Side-chain replacements in a minibinder against an Asp23 family protein

The binder covered a surface made of a strand, the start of a helix and the loop leading into that helix, where exposed backbone and hydrophobic side chains lay among acidic residues. The surface belongs to an actinomycete Asp23 family protein with a cell envelope-related function.

Target sequence: MSTPDDHPADLVAHAVLAVPGVLDLHGGAPGEVATYLPGRRVRGVRLLEPGCEVHVVLDWTAPLGDTTDRIRAALRPIVDAPVHVFVEDVAVSEGQHP

Starting binder, 85 residues: SLEKEERIKRLFIILFQLVDQAFKDNPGIESTDMKKKMKEFKAGKISSKEMAEAVKEFVKENADKIDESTQIQFKETLEKLAKLQ

The two are predicted to dock like this:
């Protein structure tokens, strides 16, 4: 049994959510992007061989190019290339926390 | 609906950030016409459909000057806009 956050998808999600300007991971409509695990799922993360896709909601004030570059940099020690970053939506950060 | 209209506005925020990123990445891209259209859109002088079409043409005309990952994001955002209409 792994500890919480030991699965590669959990490591990816944690790293993405730590990037300033990232508000959430988003599975898209109809919500199909996720890594499915026993009894749970990691939304917005699809692991590839190699690489991954991450689907995010950004703070509407976050500079998109810089923020997506930081996401790729944060994921570099975790997954091999390619890392595909999709900005699904923007939102206001006040009143909501991941 | 109001929910759909707000979603469209948020997608245009993403789209305009992608346009600004393209200008930042390649200053050789002619920006005057696109910036004028974006200003007209913000002023309510052109429709969402007209603005989205203008961005689509911009990406097509400048495809050789826009990074592949940025082109993919343009395509995804424009497709989402097209579905909302």
């Amino acid at each position: 049994m792994s500890t919480p956050d030991d699965h590669p998808a959990d490591l990816v999600a944690h790293a993405v959510l730590a990037v300033p300007g990232v508000l959430d991971l988003h599975g898209g409509a109809p919500g199909e992007v996720a890594t499915y695990l026993p009894g749970r799922r990691v939304r917005g993360v699809r692991l590839l061989e190699p690489g991954c896709e991450v689907h995010v909601v950004l703070d509407w004030t976050a500079p998109l190019g810089d923020t997506t570059d930081r996401i790729r940099a944060a994921l570099r020690p975790i997954v091999d290339a390619p890392v595909h970053v999709f900005v699904e939506d923007v939102a206001v950060s006040e009143g909501q926390h991941p | 609906s109001l929910e759909k209209e707000e979603r469209i506005k948020r997608l245009f925020i993403i789209l305009f950030q992608l346009v600004d990123q393209a200008f930042k990445d390649n200053p050789g891209i002619e920006s005057t016409d696109m910036k004028k259209k974006m200003k007209e859109f913000k002023a309510g002088k052109i429709s969402s459909k007209e603005m989205a079409e203008a961005v689509k043409e911009f990406v097509k005309e400048n495809a050789d000057k826009i990074d592949e990952s940025t082109q993919i994001q343009f395509k995804e955002t424009l497709e989402k806009l097209a579905k909302l209409q």

Nothing was tested in the laboratory: all structures and effects on binding are computed predictions.

At the start, the binder's first helix ran from Arg7 and Arg10, beside target Asp89, past Ile14 and Leu18, on target Val87 and Leu64 respectively, to Lys24, paired with target Asp66. Its fourth helix met target Phe86 and Glu88. Each design made one replacement in the running best, initially the starting binder.

1. T77K, in the fourth helix, had a negative predicted effect. Binder Thr77 had no steady contact, whereas lysine hydrogen-bonded to the backbone of target Val87 and lay against Glu88. Binder Gln73 also gained contacts with the strand. In the first helix, however, Gln17 lost its hydrogen bond to target Leu64, and Gln21 left target Gly65. Gains at one end of the interface may have been outweighed by losses at the other, and Thr77 stayed.

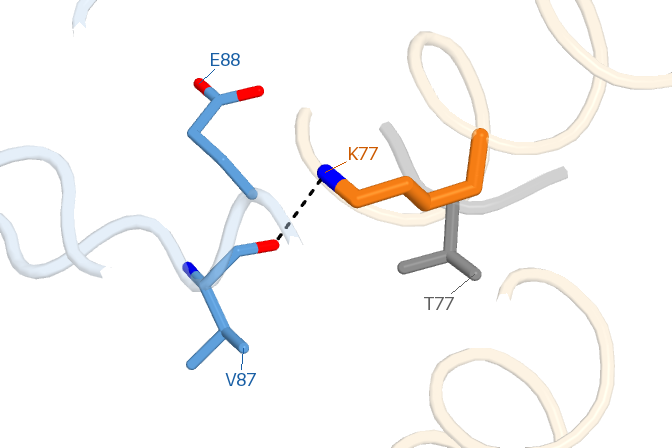
T77K beside target Val87 and Glu88, with the old side chain gray, the new one orange and target residues blue. In every panel, a dashed line is a polar contact in that particular model; only those that persist from model to model count as bonds in the text.

2. For R10V, in the first helix, the predicted effect was strongly negative. Binder Arg10 had formed a salt bridge with target Asp89, hydrogen-bonded to the Val90 backbone and rested against both residues. With valine, the complex could not be modelled with confidence. A short hydrocarbon side chain offers neither charge nor hydrogen bonds, which probably explains the loss. Arginine was kept.

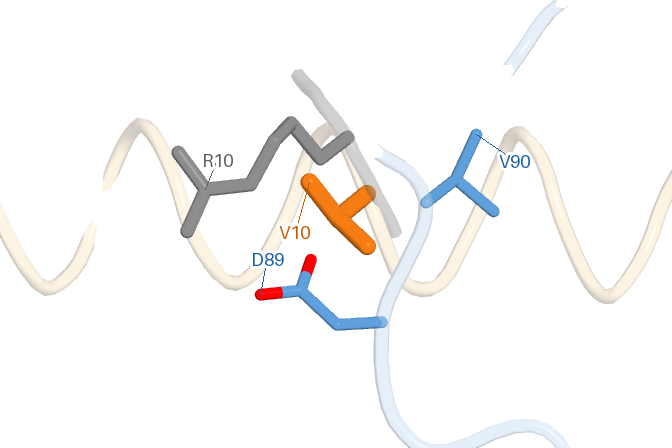
R10V with target Asp89 and Val90.

3. E61K, in the third helix, left predicted binding essentially unchanged. Neither glutamate nor lysine made steady contact with the target, so the charge reversal apparently lay too far from the acidic surface to matter. It was not adopted.

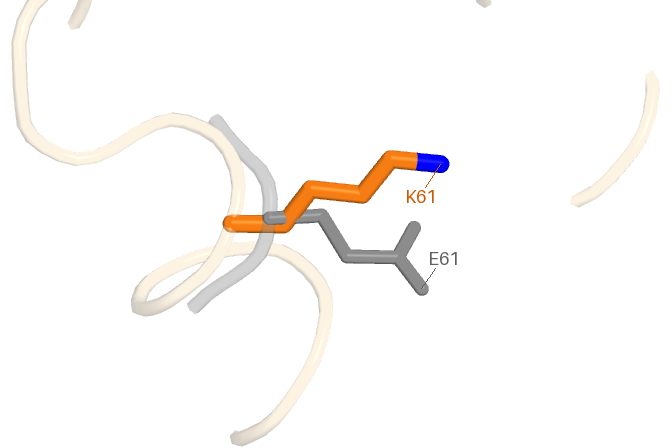
E61K, with no target residue close enough to be drawn.

4. R7L, near the start of the first helix, had a large negative predicted effect. Binder Arg7 had paired with target Asp89 and hydrogen-bonded to the Glu88 backbone. Leucine can do neither, and the variant had no reliable placement on the target. The acidic end of the strand seemed to call for both arginines, and Arg7 remained.

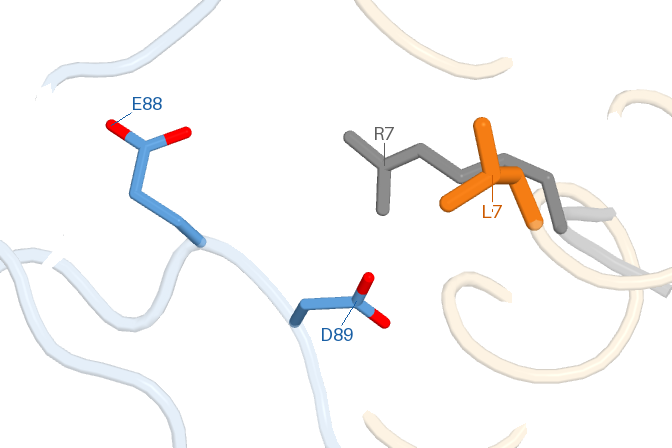
R7L, laid onto the earlier design's pose, with target Glu88 and Asp89.

5. With S69D, in the fourth helix, the predicted effect was positive. Binder Ser69 had only grazed target Arg72, while aspartate lay against target His84 and hydrogen-bonded to it. Further along, binder Gln73 gained packing and a backbone hydrogen bond at target Val87, and binder Lys80 bonded to the Glu88 backbone. A carboxylate is a good partner for histidine, and this foothold may have settled the helix along the strand. The design became the running best.

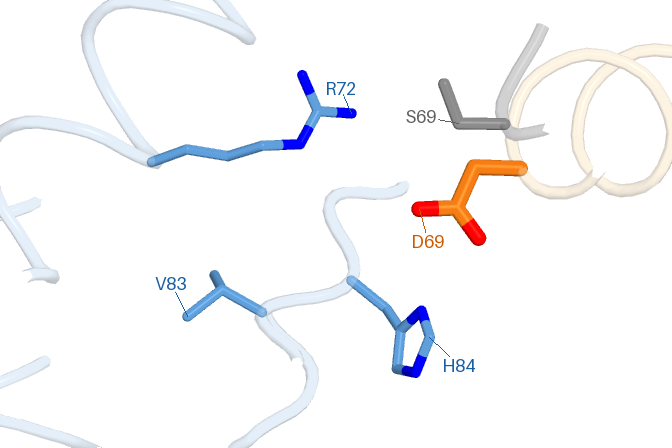
S69D with target Arg72, Val83 and His84.

6. E76N, also in the fourth helix, gave a positive predicted effect. Binder Glu76 by then only brushed target Phe86, and asparagine made no steady contact, so the contacts do not explain the gain. Removing a negative charge near an acidic surface may have helped. The replacement was carried forward.

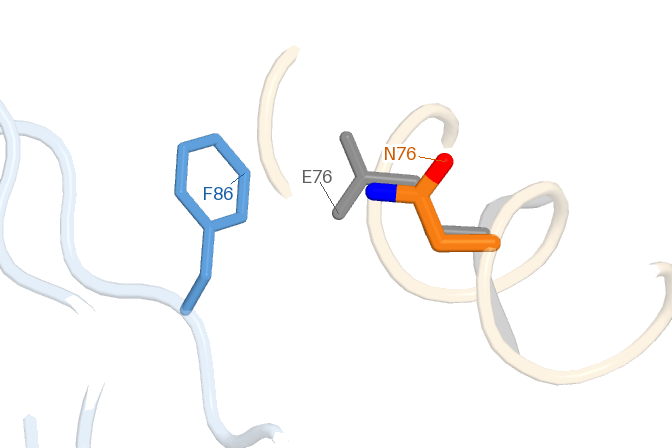
E76N with target Phe86.

7. The predicted effect of Q21L, in the first helix, was positive. Both glutamine and leucine rested on target Gly65, at the start of the target's helix. Glycine leaves the backbone accessible, and a medium-sized nonpolar residue may cover it without the cost of burying a polar amide. Leu21 joined Asp69 and Asn76 in the running best.

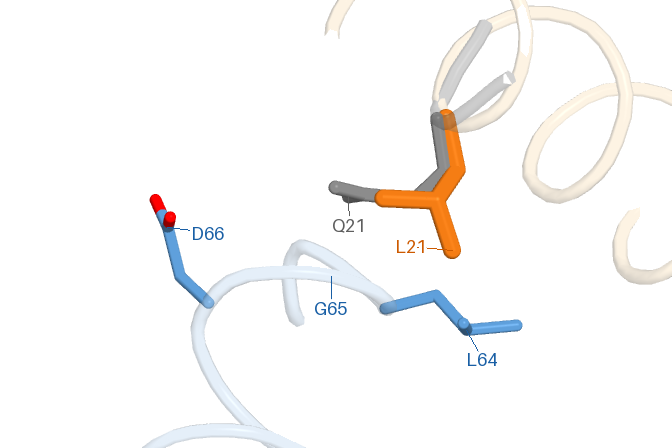
Q21L with target Leu64, Gly65 and Asp66.

8. D69I was neutral in its predicted effect. Isoleucine gave up the hydrogen bond from binder Asp69 to target His84, but still packed against that ring and also reached Phe86. The extra nonpolar contact plausibly made up for the lost bond. With no clear gain, aspartate stayed.

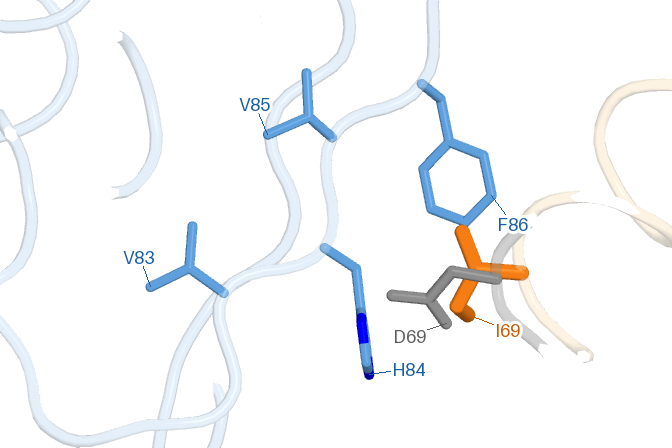
D69I with target Val83, His84, Val85 and Phe86.

9. D69L had a strongly negative predicted effect. Where aspartate had both packed and hydrogen-bonded, leucine hardly reached target His84, and binder Lys80 lost its bond to the target's Glu88 backbone. Leucine branches one carbon further out than isoleucine, so shape, more than hydrophobicity, probably separated the two. Across all four residues tried here, the better ones kept close contact with His84. Asp69 was retained.

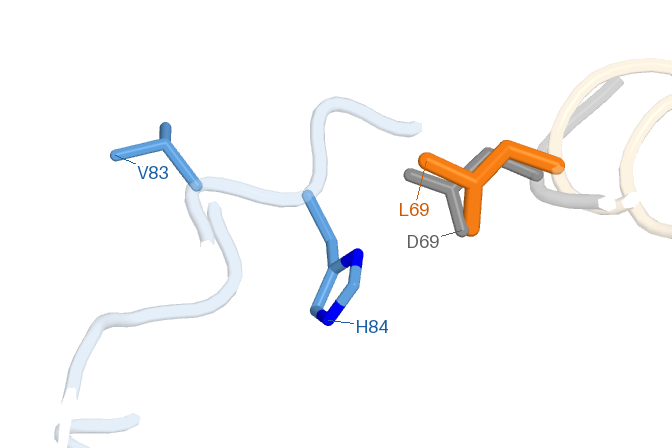
D69L with target Val83 and His84.

10. For L18H, in the first helix, the predicted effect was negative. Histidine still lay on target Leu64, as leucine had, but binder Gln17 lost its hydrogen bond to the target's Ala62 backbone, and binder Asp69 lost its hold on His84. A flat, polar ring may have fitted this hydrophobic spot poorly enough to shift the binder. Leu18 stayed.

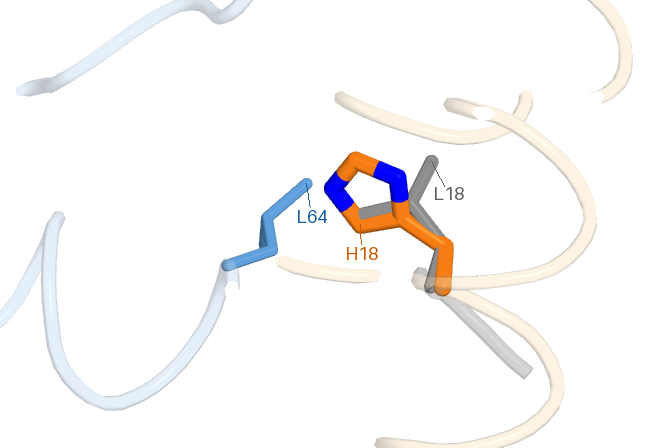
L18H with target Leu64.

11. I14R, in the middle of the first helix, produced a large negative predicted effect. Binder Ile14 had nestled against target Val87, Asp89 and Val90; with arginine, no dependable binding arrangement emerged. Although an aspartate was nearby, a long, charged side chain probably could not fit between the valines. Isoleucine was kept.

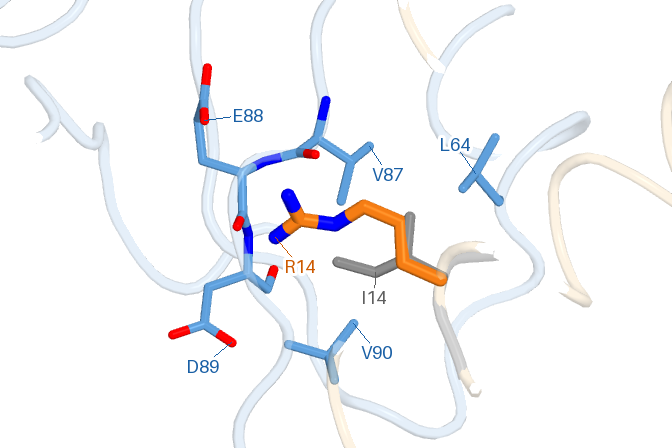
I14R, laid onto the earlier design's pose, with target Leu64, Val87, Glu88, Asp89 and Val90.

12. K24R, toward the end of the first helix, had a positive predicted effect. Binder Lys24 had formed a salt bridge with target Asp66 alone. Arginine kept it, added another with the target's Asp69 and lay against Gly65. Its broad guanidinium group can engage two carboxylates at once, which likely suited these aspartates on neighboring helical turns. This design became the running best.

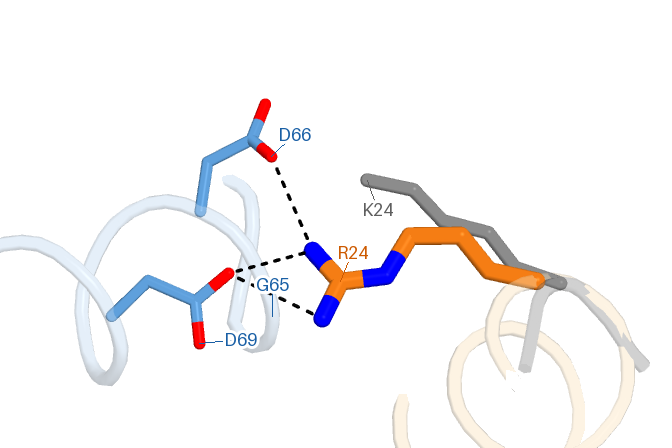
K24R with target Gly65, Asp66 and Asp69.

13. Q73D, in the fourth helix, made no appreciable difference to predicted binding. Binder Gln73 had hydrogen-bonded to the backbone of target Val85 and Val87 while resting on Phe86. The shorter aspartate kept all of this except the Val85 bond, suggesting that this bond was dispensable. Glutamine remained.

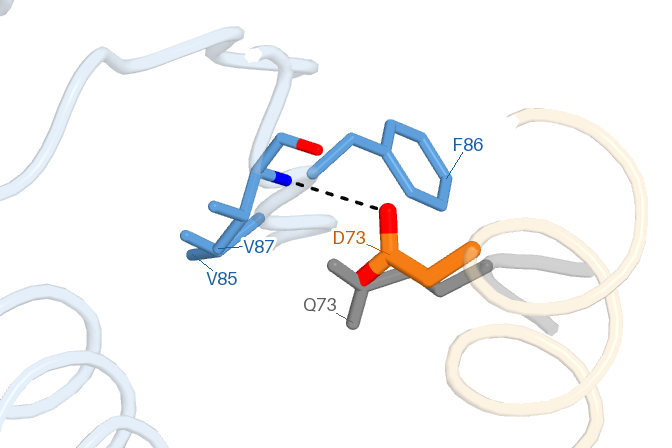
Q73D with target Val85, Phe86 and Val87.

14. The predicted effect of I13L, in the first helix, was neutral. Binder Ile13 had packed against target Val90, whereas leucine lay against Trp60 in the target's loop. One hydrophobic contact apparently substituted for another, and the running best was unchanged.

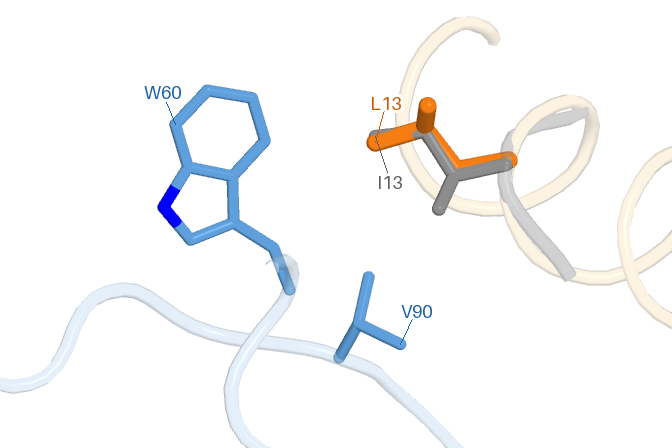
I13L with target Trp60 and Val90.

15. I13M also left predicted binding about the same. The longer, flexible methionine touched both target Trp60 and Val90, where isoleucine had met only the valine. The extra contact brought no evident benefit, so the position seemed tolerant of different aliphatic shapes. Ile13 was kept.

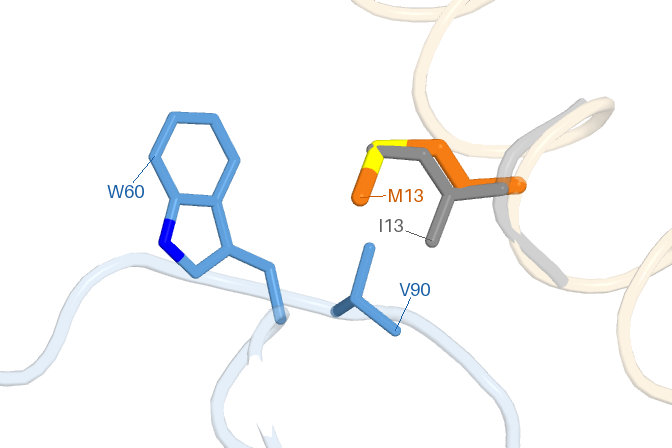
I13M with target Trp60 and Val90.

16. With L21F, the predicted effect was strongly negative. In the running best, binder Leu21 only skimmed target Leu64 and Gly65. Phenylalanine packed on Gly65, but binder Arg24 lost both its contact with that glycine and its salt bridge to target Asp69. The binder's own Asp69 also stopped packing on target His84. The bulky ring probably crowded the arginine and disturbed the binder's seating, and leucine stayed.

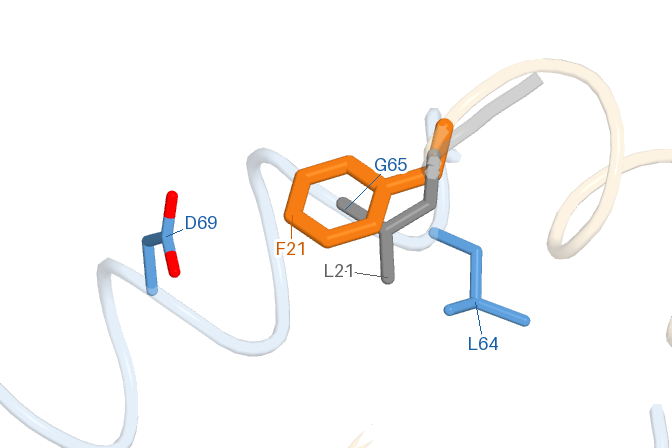
L21F with target Leu64, Gly65 and Asp69.

The best design overall was design 12, carrying Q21L, K24R, S69D and E76N. Its predicted binding was far better than that of the starting binder, and its interface was modelled with confidence.

Final binder: SLEKEERIKRLFIILFQLVDLAFRDNPGIESTDMKKKMKEFKAGKISSKEMAEAVKEFVKENADKIDEDTQIQFKNTLEKLAKLQ

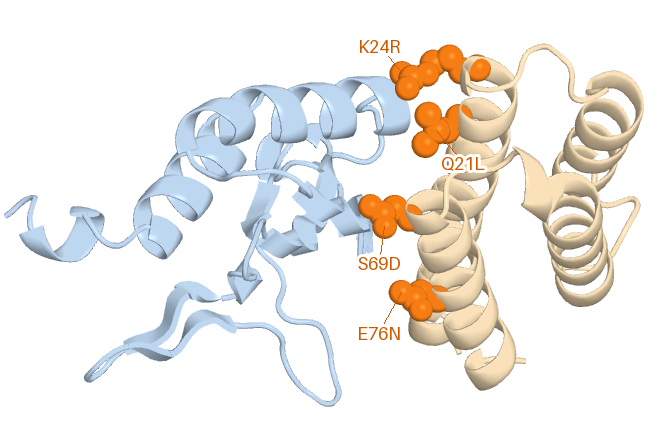
The final complex, with the target pale blue, the binder pale orange and the side chains that differ from the start as orange spheres.

The predictions favor a first helix with a hydrophobic center and positive charge at both ends. Binder Ile14 covers target Val87 and Val90, Leu18 meets Leu64, and Gln17 bonds to the Ala62 and Leu64 backbone. Position 13 accepts isoleucine, leucine or methionine, while position 21 prefers leucine to glutamine. Arg10 pairs with target Asp89, and Arg24 spans target Asp66 and Asp69. Arg7 also appears worth keeping, although it was not among the final model's steady contacts.

On the fourth helix, the predictions favor aspartate or isoleucine at 69 to hold target His84, glutamine or aspartate at 73 to bond to the strand's backbone, and asparagine over glutamate at 76. Binder Ile72 on target Phe86 and Lys80 at target Glu88 complete this side, though neither was varied. The predictions weigh against aliphatic residues in place of Arg7 or Arg10, charged or polar residues at 14 and 18, a bulky ring at 21, leucine at 69 and lysine at 77.